User: The target is a DUF1918 domain-containing protein from Actinomycetes.

Target sequence: MRRFVLERTVDHSGVSGTGTVVDGVEFSNGQVVMQWRGPYPSVVIWPDLDMAMTVHGHGDDTRVRWLDPK

Starting minibinder: MKKLTKKQIQEILDELGELIAEAFPDIPQAQEQYEKLKKKEPDALSLLDVIGRFIDRAMSNGLDASNFFKLFKKLKRLAQ

A model of the two together, with the target as the first chain:
């Protein structure tokens, strides 16, 4: 299991914020749990991080920073 | 990313508003977020972020997110 954060340089909507916007955990099967920070928090499970990033990546505006080694 | 016309933006907003009302009829924070988005004269990127957050919310609540996904993909195509 590996901890990560999502970091953003731009808040396109005024909803998601900048800096560290998500706290995340990847499990050994590839599933991720993501908790959004800020005024509209939520907790979501994605089948894997790649699928989550197809929606939330916004090109280079959002990047993954791993807090734990492989 | 292409700039969308005002008409294209309004169409996406109208569709999003309908999906939110259907999926989250008793959750005032969902409508509040949508109304704030409308007031800011959103562009494609701001709409993609908000629709993406509603995908997450639908999934978090055990709801079918497929119509939010369809709207997300439609907008990405228009802004390509």
């Amino acid at each position: 299991m590996r901890r990560f954060v999502l970091e953003r340089t731009v808040d396109h909507s005024g909803v998601s914020g900048t800096g560290t916007v998500v706290d995340g955990v990847e499990f050994s099967n590839g599933q991720v749990v993501m908790q959004w920070r800020g005024p509209y928090p939520s907790v979501v499970i994605w089948p894997d991080l790649d699928m989550a990033m197809t929606v939330h990546g916004h090109g280079d505006d959002t990047r993954v920073r791993w807090l734990d080694p492989k | 990313m292409k700039k969308l016309t005002k008409k294209q933006i309004q169409e996406i907003l109208d569709e999003l508003g309908e999906l939110i009302a259907e999926a989250f009829p008793d959750i005032p924070q969902a409508q509040e977020q949508y109304e704030k988005l409308k007031k800011k004269e959103p562009d494609a990127l701001s709409l993609l972020d908000v629709i993406g957050r509603f995908i997450d919310r639908a999934m978090s609540n055990g709801l079918d997110a497929s119509n939010f996904f369809k709207l997300f993909k439609k907008l990405k195509r228009l802004a390509q």

Model: All structures and outcomes here are computed, not measured: each complex is predicted and then assessed at its interface.

User: What does p.Leu45Met do to the binder?

Model: Leu45, on binder helix 3, rests against target His12. The mutation is predicted to be tolerated, without gain, so the starting design remains the incumbent. Methionine keeps that contact and also reaches target His58, suggesting that a flexible hydrophobic chain can stand in for leucine.

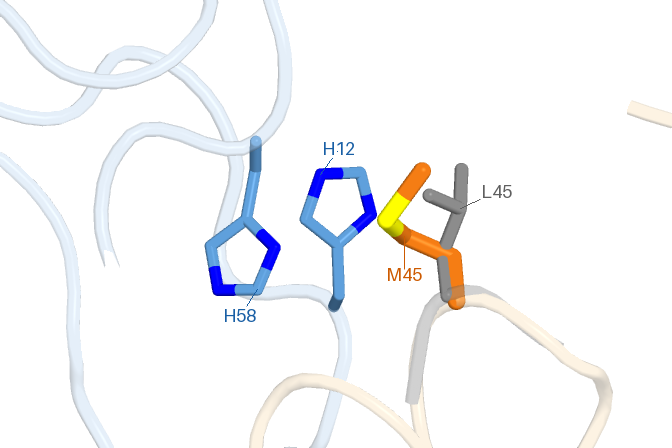
The p.Leu45Met site, with the old side chain in gray, the new one in orange, and target His12 and His58 in blue. These views use one predicted model apiece and draw its polar contacts as dashes; some don't hold up in repeat predictions, and the text doesn't count them.

User: What about p.Lys76Gln?

Model: Lys76, on binder helix 4, only grazes target Thr54. The candidate scores level with the incumbent and is not kept. Glutamine makes the same marginal contact, so the positive charge seems to matter little.

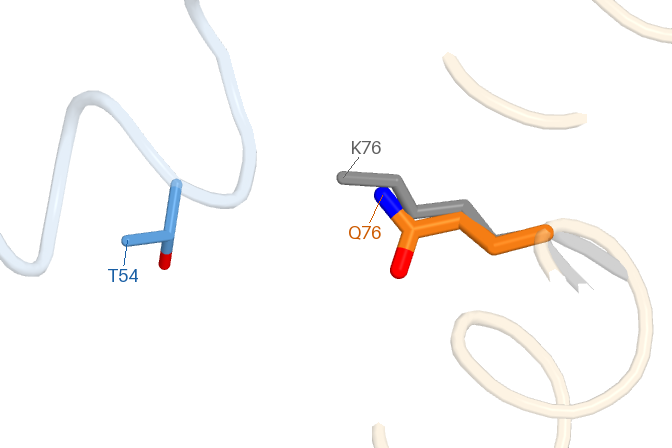
The p.Lys76Gln site beside target Thr54.

User: And p.Ser46His + p.Ile55Val?

Model: On binder helix 3, Ser46 lies against target His12 and Ser13, and Ile55 against target Trp46 and Val55. This is a poorer predicted binder. Histidine adds a hydrogen bond to the target's Ser13 backbone, but the shorter valine misses target Val55. Binder Arg53 also loses its bond to target Ser16, and binder Phe69 leaves target Trp46. Thinner hydrophobic packing may contribute, though neither mutation is isolated.

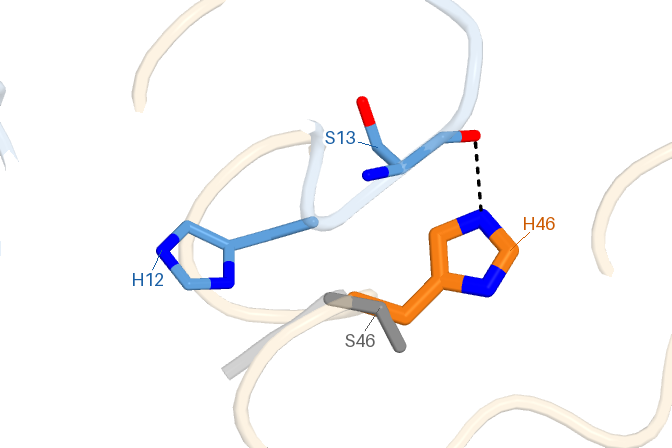
The p.Ser46His site with target His12 and Ser13.

User: How does p.Gln31His fare?

Model: Gln31, on binder helix 2, has no consistent target contact. The calculation is indifferent, and the incumbent stays. Histidine finds no partner either, which probably explains the result.

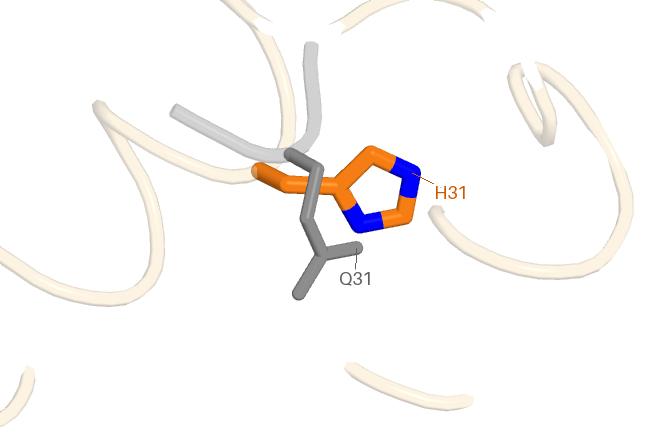
The p.Gln31His site, with no target residue close enough to draw.

User: What happens with p.Leu48Asn + p.Phe69Leu?

Model: Leu48, on binder helix 3, brushes target His58, while Phe69, on helix 4, covers target Trp46 and Val55. The pair is strongly disfavored, and no reliable bound arrangement emerges. Losing a hydrophobic side chain and shrinking another might disturb the binder's own packing as well as the interface.

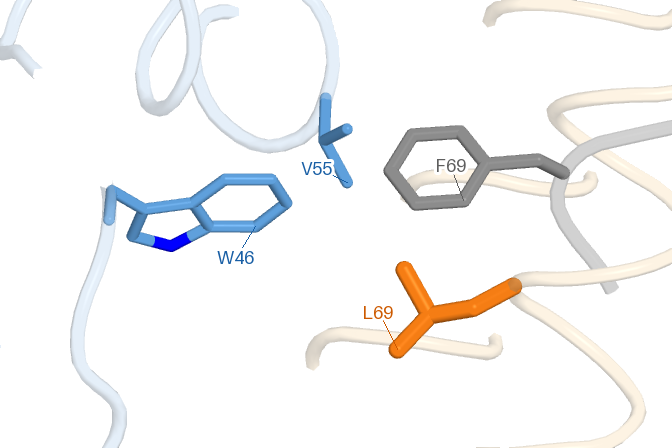
The p.Phe69Leu site with target Trp46 and Val55.

User: And p.Ser46Gly + p.Phe69Met?

Model: Binder Ser46 meets target His12 and Ser13, and binder Phe69 meets target Trp46 and Val55. The candidate is a better predicted binder and becomes the incumbent. Glycine only skims the serine's partners, and methionine keeps just target Val55. However, binder Lys36, Leu37 and Val50 now settle against target Tyr40, Ser13 and Val15, respectively. Removing the serine side chain may let the target loop sit closer, but the credit belongs to the pair.

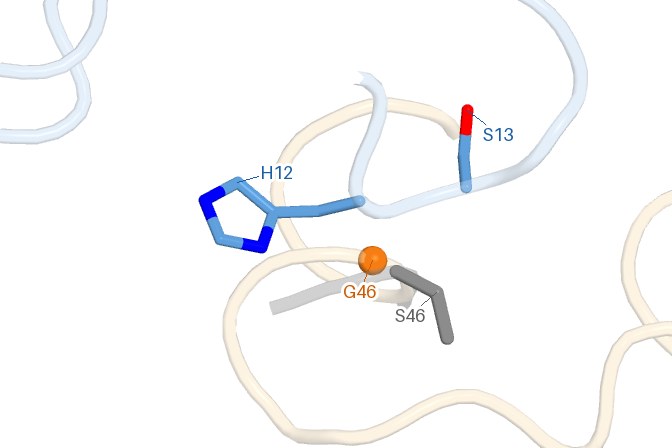
The p.Ser46Gly site with target His12 and Ser13.

User: What does p.Gln33Leu do?

Model: Gln33, on binder helix 2, touches target Val15 and Tyr40. The candidate scores far below the incumbent. Leucine keeps target Val15 but trades Tyr40 for Ser13, which binder Leu37 no longer touches. Glutamine's longer, polar-tipped chain may be better suited to spanning the two target loops.

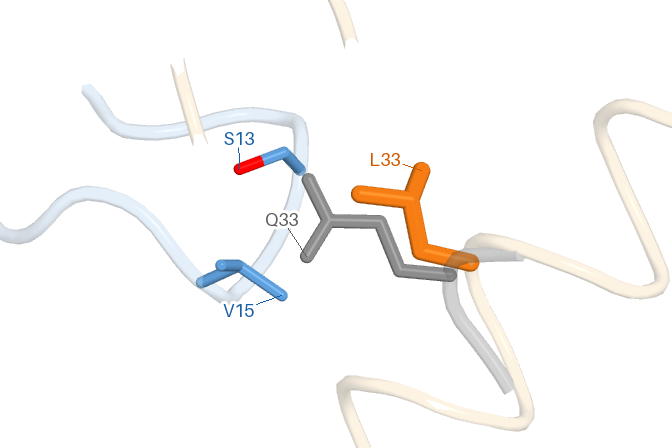
The p.Gln33Leu site with target Ser13 and Val15, the old binder superimposed on the new pose.

User: What about p.Leu45Thr?

Model: Binder Leu45 leans on target His12. The mutation is predicted to be severely damaging, leaving the binder's placement uncertain. Since methionine is tolerated, the position may need a long, nonpolar side chain that suits a helix, whereas threonine is short, polar and branched near the backbone.

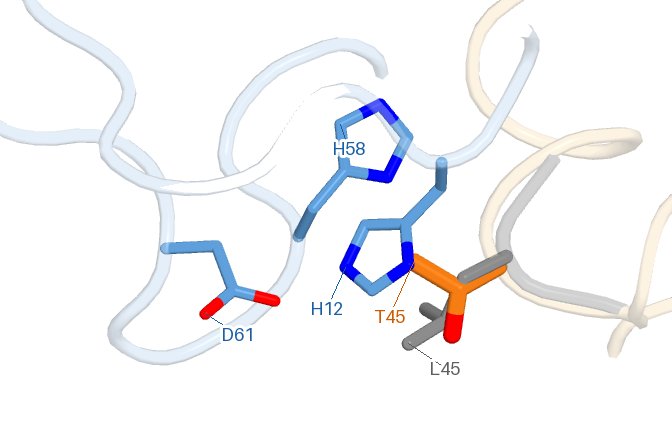
The p.Leu45Thr variant superimposed on the earlier pose, with target His12, His58 and Asp61.

User: How does p.Ala65Pro fare?

Model: Ala65, on binder helix 4, makes no lasting contact with the target. The mutation is predicted to be advantageous and joins the incumbent. Proline has no target partner either, although binder Glu32 gains a hydrogen bond to target Tyr40. Proline may stiffen the local backbone, but contacts at this position do not explain the gain.

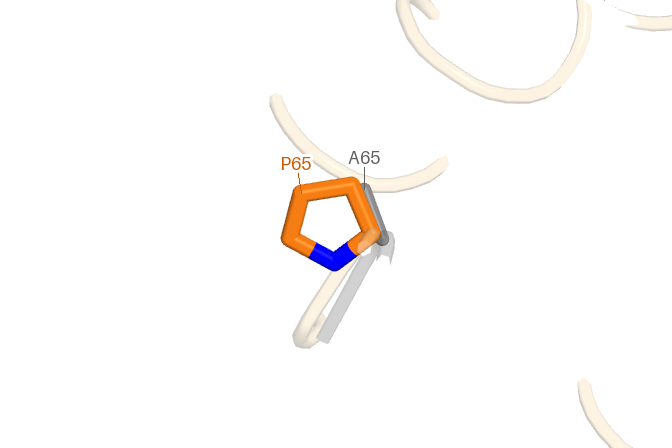
The p.Ala65Pro site, with no target residue close enough to draw.

User: And p.Arg53Ile + p.Asp56Tyr?

Model: Both sit on binder helix 3. Arg53 hydrogen-bonds to the target's Ser16 and Tyr40 backbone and lies against its Trp36. Asp56 hydrogen-bonds to target Trp36, Trp46 and His56 and touches Val44. The calculation heavily disfavors the pair and yields no dependable complex. Isoleucine cannot make arginine's bonds, and tyrosine is probably too bulky for the aspartate's site, so either could be responsible.

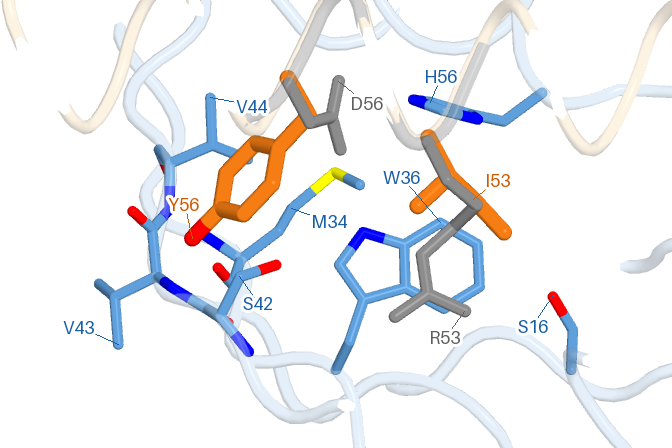
The p.Arg53Ile + p.Asp56Tyr variant superimposed on the earlier pose, with target residues including Ser16, Trp36, Val44 and His56.

User: What happens with p.Phe72Leu?

Model: Phe72, on binder helix 4, sits against target Val55. The candidate scores about even with the incumbent, which stays. Leucine keeps that contact, binder Met69 regains its own with target Val55, and binder Lys76 bonds to the target's Thr54 backbone. An aromatic ring appears unnecessary here.

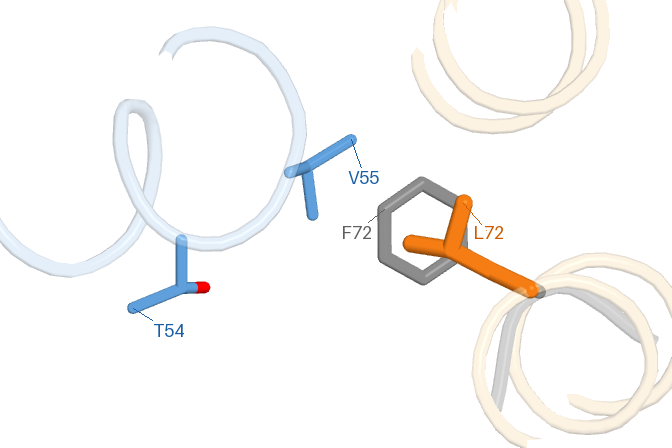
The p.Phe72Leu site with target Thr54 and Val55.

User: What about p.Asp43Tyr + p.Asp49Gln?

Model: Asp43, in a binder loop, hardly reaches target His12. Asp49, on binder helix 3, forms a salt bridge with target Arg8, hydrogen-bonds to Ser13 and Ser16 and touches His58, though it lies near the target's like-charged Asp11. This is a much poorer predicted binder, with no trustworthy pose. Neutral glutamine cannot form the salt bridge, a plausible cause, but the bulky tyrosine may also contribute.

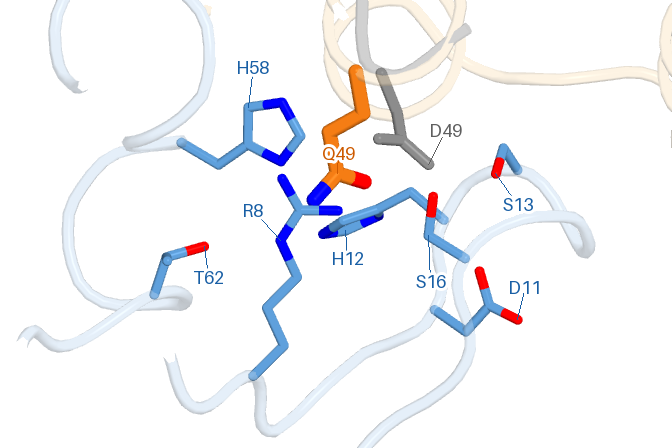
The p.Asp49Gln site superimposed on the earlier pose, with target residues including Arg8, Asp11, Ser13 and Ser16.

User: And p.Lys40Glu + p.Gly46Gln?

Model: Lys40, on binder helix 2, lies along target Ser13 and Gly14, while binder Gly46 skims target His12 and Ser13. The pair scores far below the incumbent. Glutamine presses against both of glycine's neighbors, but glutamate scarcely reaches target Ser13. Binder Arg53 gains contacts with target Val15 and Ser42, while binder Glu32 and Gln33 lose target Tyr40. Added bulk, charge reversal or both may shift helix 2.

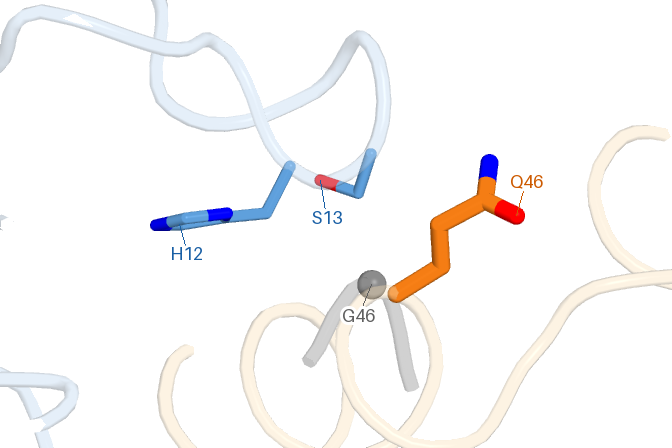
The p.Gly46Gln site with target His12 and Ser13.

User: What does p.Arg53Lys do?

Model: Binder Arg53 links the target's Ser16, Trp36 and Tyr40 backbone. The mutation is predicted to be highly damaging, and the binder cannot be placed with confidence. Lysine preserves the charge, so the site likely depends on arginine's reach and its flat guanidinium group, which donates hydrogen bonds in several directions.

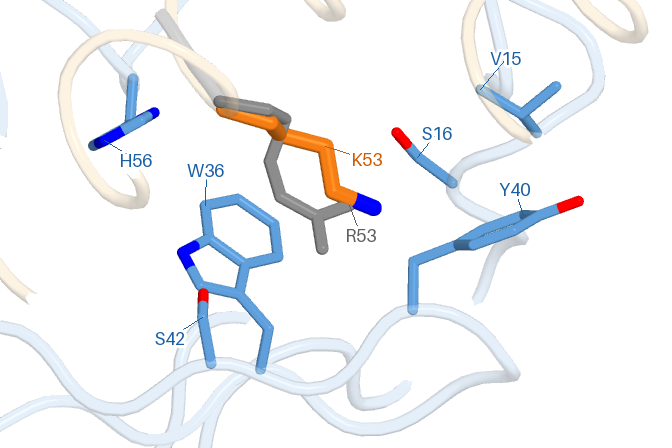
The p.Arg53Lys variant superimposed on the earlier pose, with target residues including Ser16, Trp36 and Tyr40.

User: How does p.Asp56Ser + p.Phe72Gln fare?

Model: Binder Asp56 bonds to target Trp36, Trp46 and His56, and binder Phe72 covers target Val55. The candidate is strongly disfavored. Serine retains only the bond to target His56, while glutamine trades packing for bonds to the target's Val55 backbone and His58. Among other shifts, binder Glu32 loses target Tyr40 and binder Gln33 loses target Val15. The new polar contacts apparently cannot replace the tryptophan bonds and hydrophobic cover.

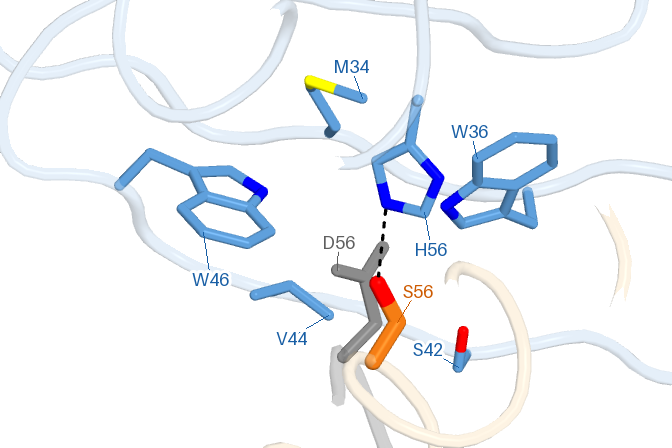
The p.Asp56Ser site with target residues including Trp36, Val44, Trp46 and His56.

User: What about p.Gln29Trp + p.Gln33Trp?

Model: On binder helix 2, Gln29 grazes target Tyr40, and Gln33 meets target Val15 and Tyr40. The candidate scores below the incumbent. The tryptophans keep those contacts, and binder Arg57 gains the target's Tyr40 backbone and Ser42. The contacts do not explain the decline, though it fits a preference for glutamine at binder position 33.

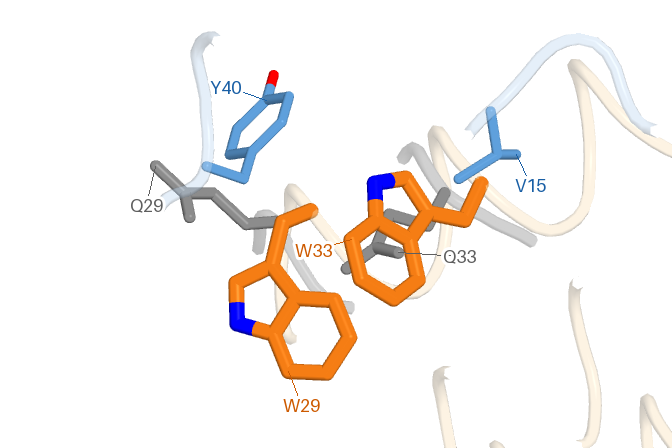
The p.Gln29Trp + p.Gln33Trp sites with target Val15 and Tyr40.

User: And p.Phe54Asn?

Model: Phe54, on binder helix 3, has no stable target contact. The calculation favors this candidate, which becomes the incumbent. Asparagine has no target partner either, but binder Lys36 now bonds to the target's Gly14 backbone, and binder Lys40 and Asp43 engage target His12. Binder Glu32 loses target Tyr40, and binder Met59 loses target Val44. The effect seems indirect, perhaps a repacking of the helices.

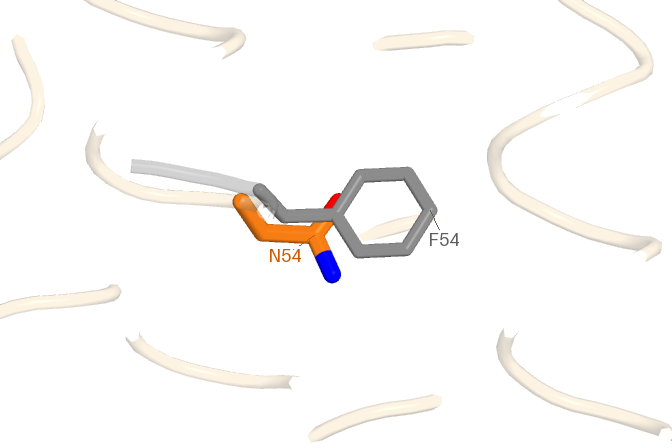
The p.Phe54Asn site, with no target residue close enough to draw.

User: Which design is best overall?

Model: The incumbent, carrying p.Ser46Gly + p.Phe54Asn + p.Ala65Pro + p.Phe69Met, is a far better predicted binder than the start, with a confidently modelled interface.

Final sequence: MKKLTKKQIQEILDELGELIAEAFPDIPQAQEQYEKLKKKEPDALGLLDVIGRNIDRAMSNGLDPSNFMKLFKKLKRLAQ

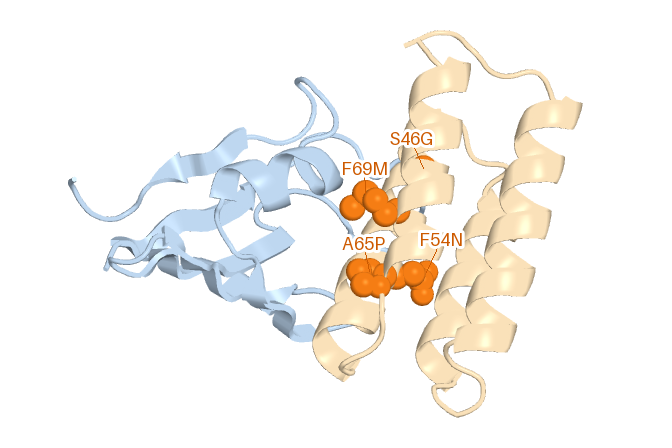
The final complex, with the target in pale blue, the binder in pale orange and side chains that differ from the start as orange spheres.

User: What does this target want from a binder?

Model: The predictions favor a polar center on binder helix 3: Asp49 facing target Arg8, Ser13 and Ser16; Arg53 spanning target Ser16, Trp36 and Tyr40; and Asp56 bonding to target Trp36, Trp46 and His56. The case for arginine is clearest, since the aspartates change only alongside other mutations.

Around that center, they favor hydrophobic side chains on the binder: leucine or methionine at 45 against target His12, isoleucine at 55 against target Trp46 and Val55, and phenylalanine or leucine at 72 against target Val55. Binder Gln33 suits the span between target Val15 and Tyr40. Binder Gly46 is favored together with Met69, while Asn54 and Pro65 appear to help without steady target contact.

The calculation disfavors lysine at binder position 53, threonine at 45 and leucine at 33. Less certainly, because the evidence comes from paired mutations, it disfavors bulk at 46, replacing either central aspartate, and polar residues at 48 or 72.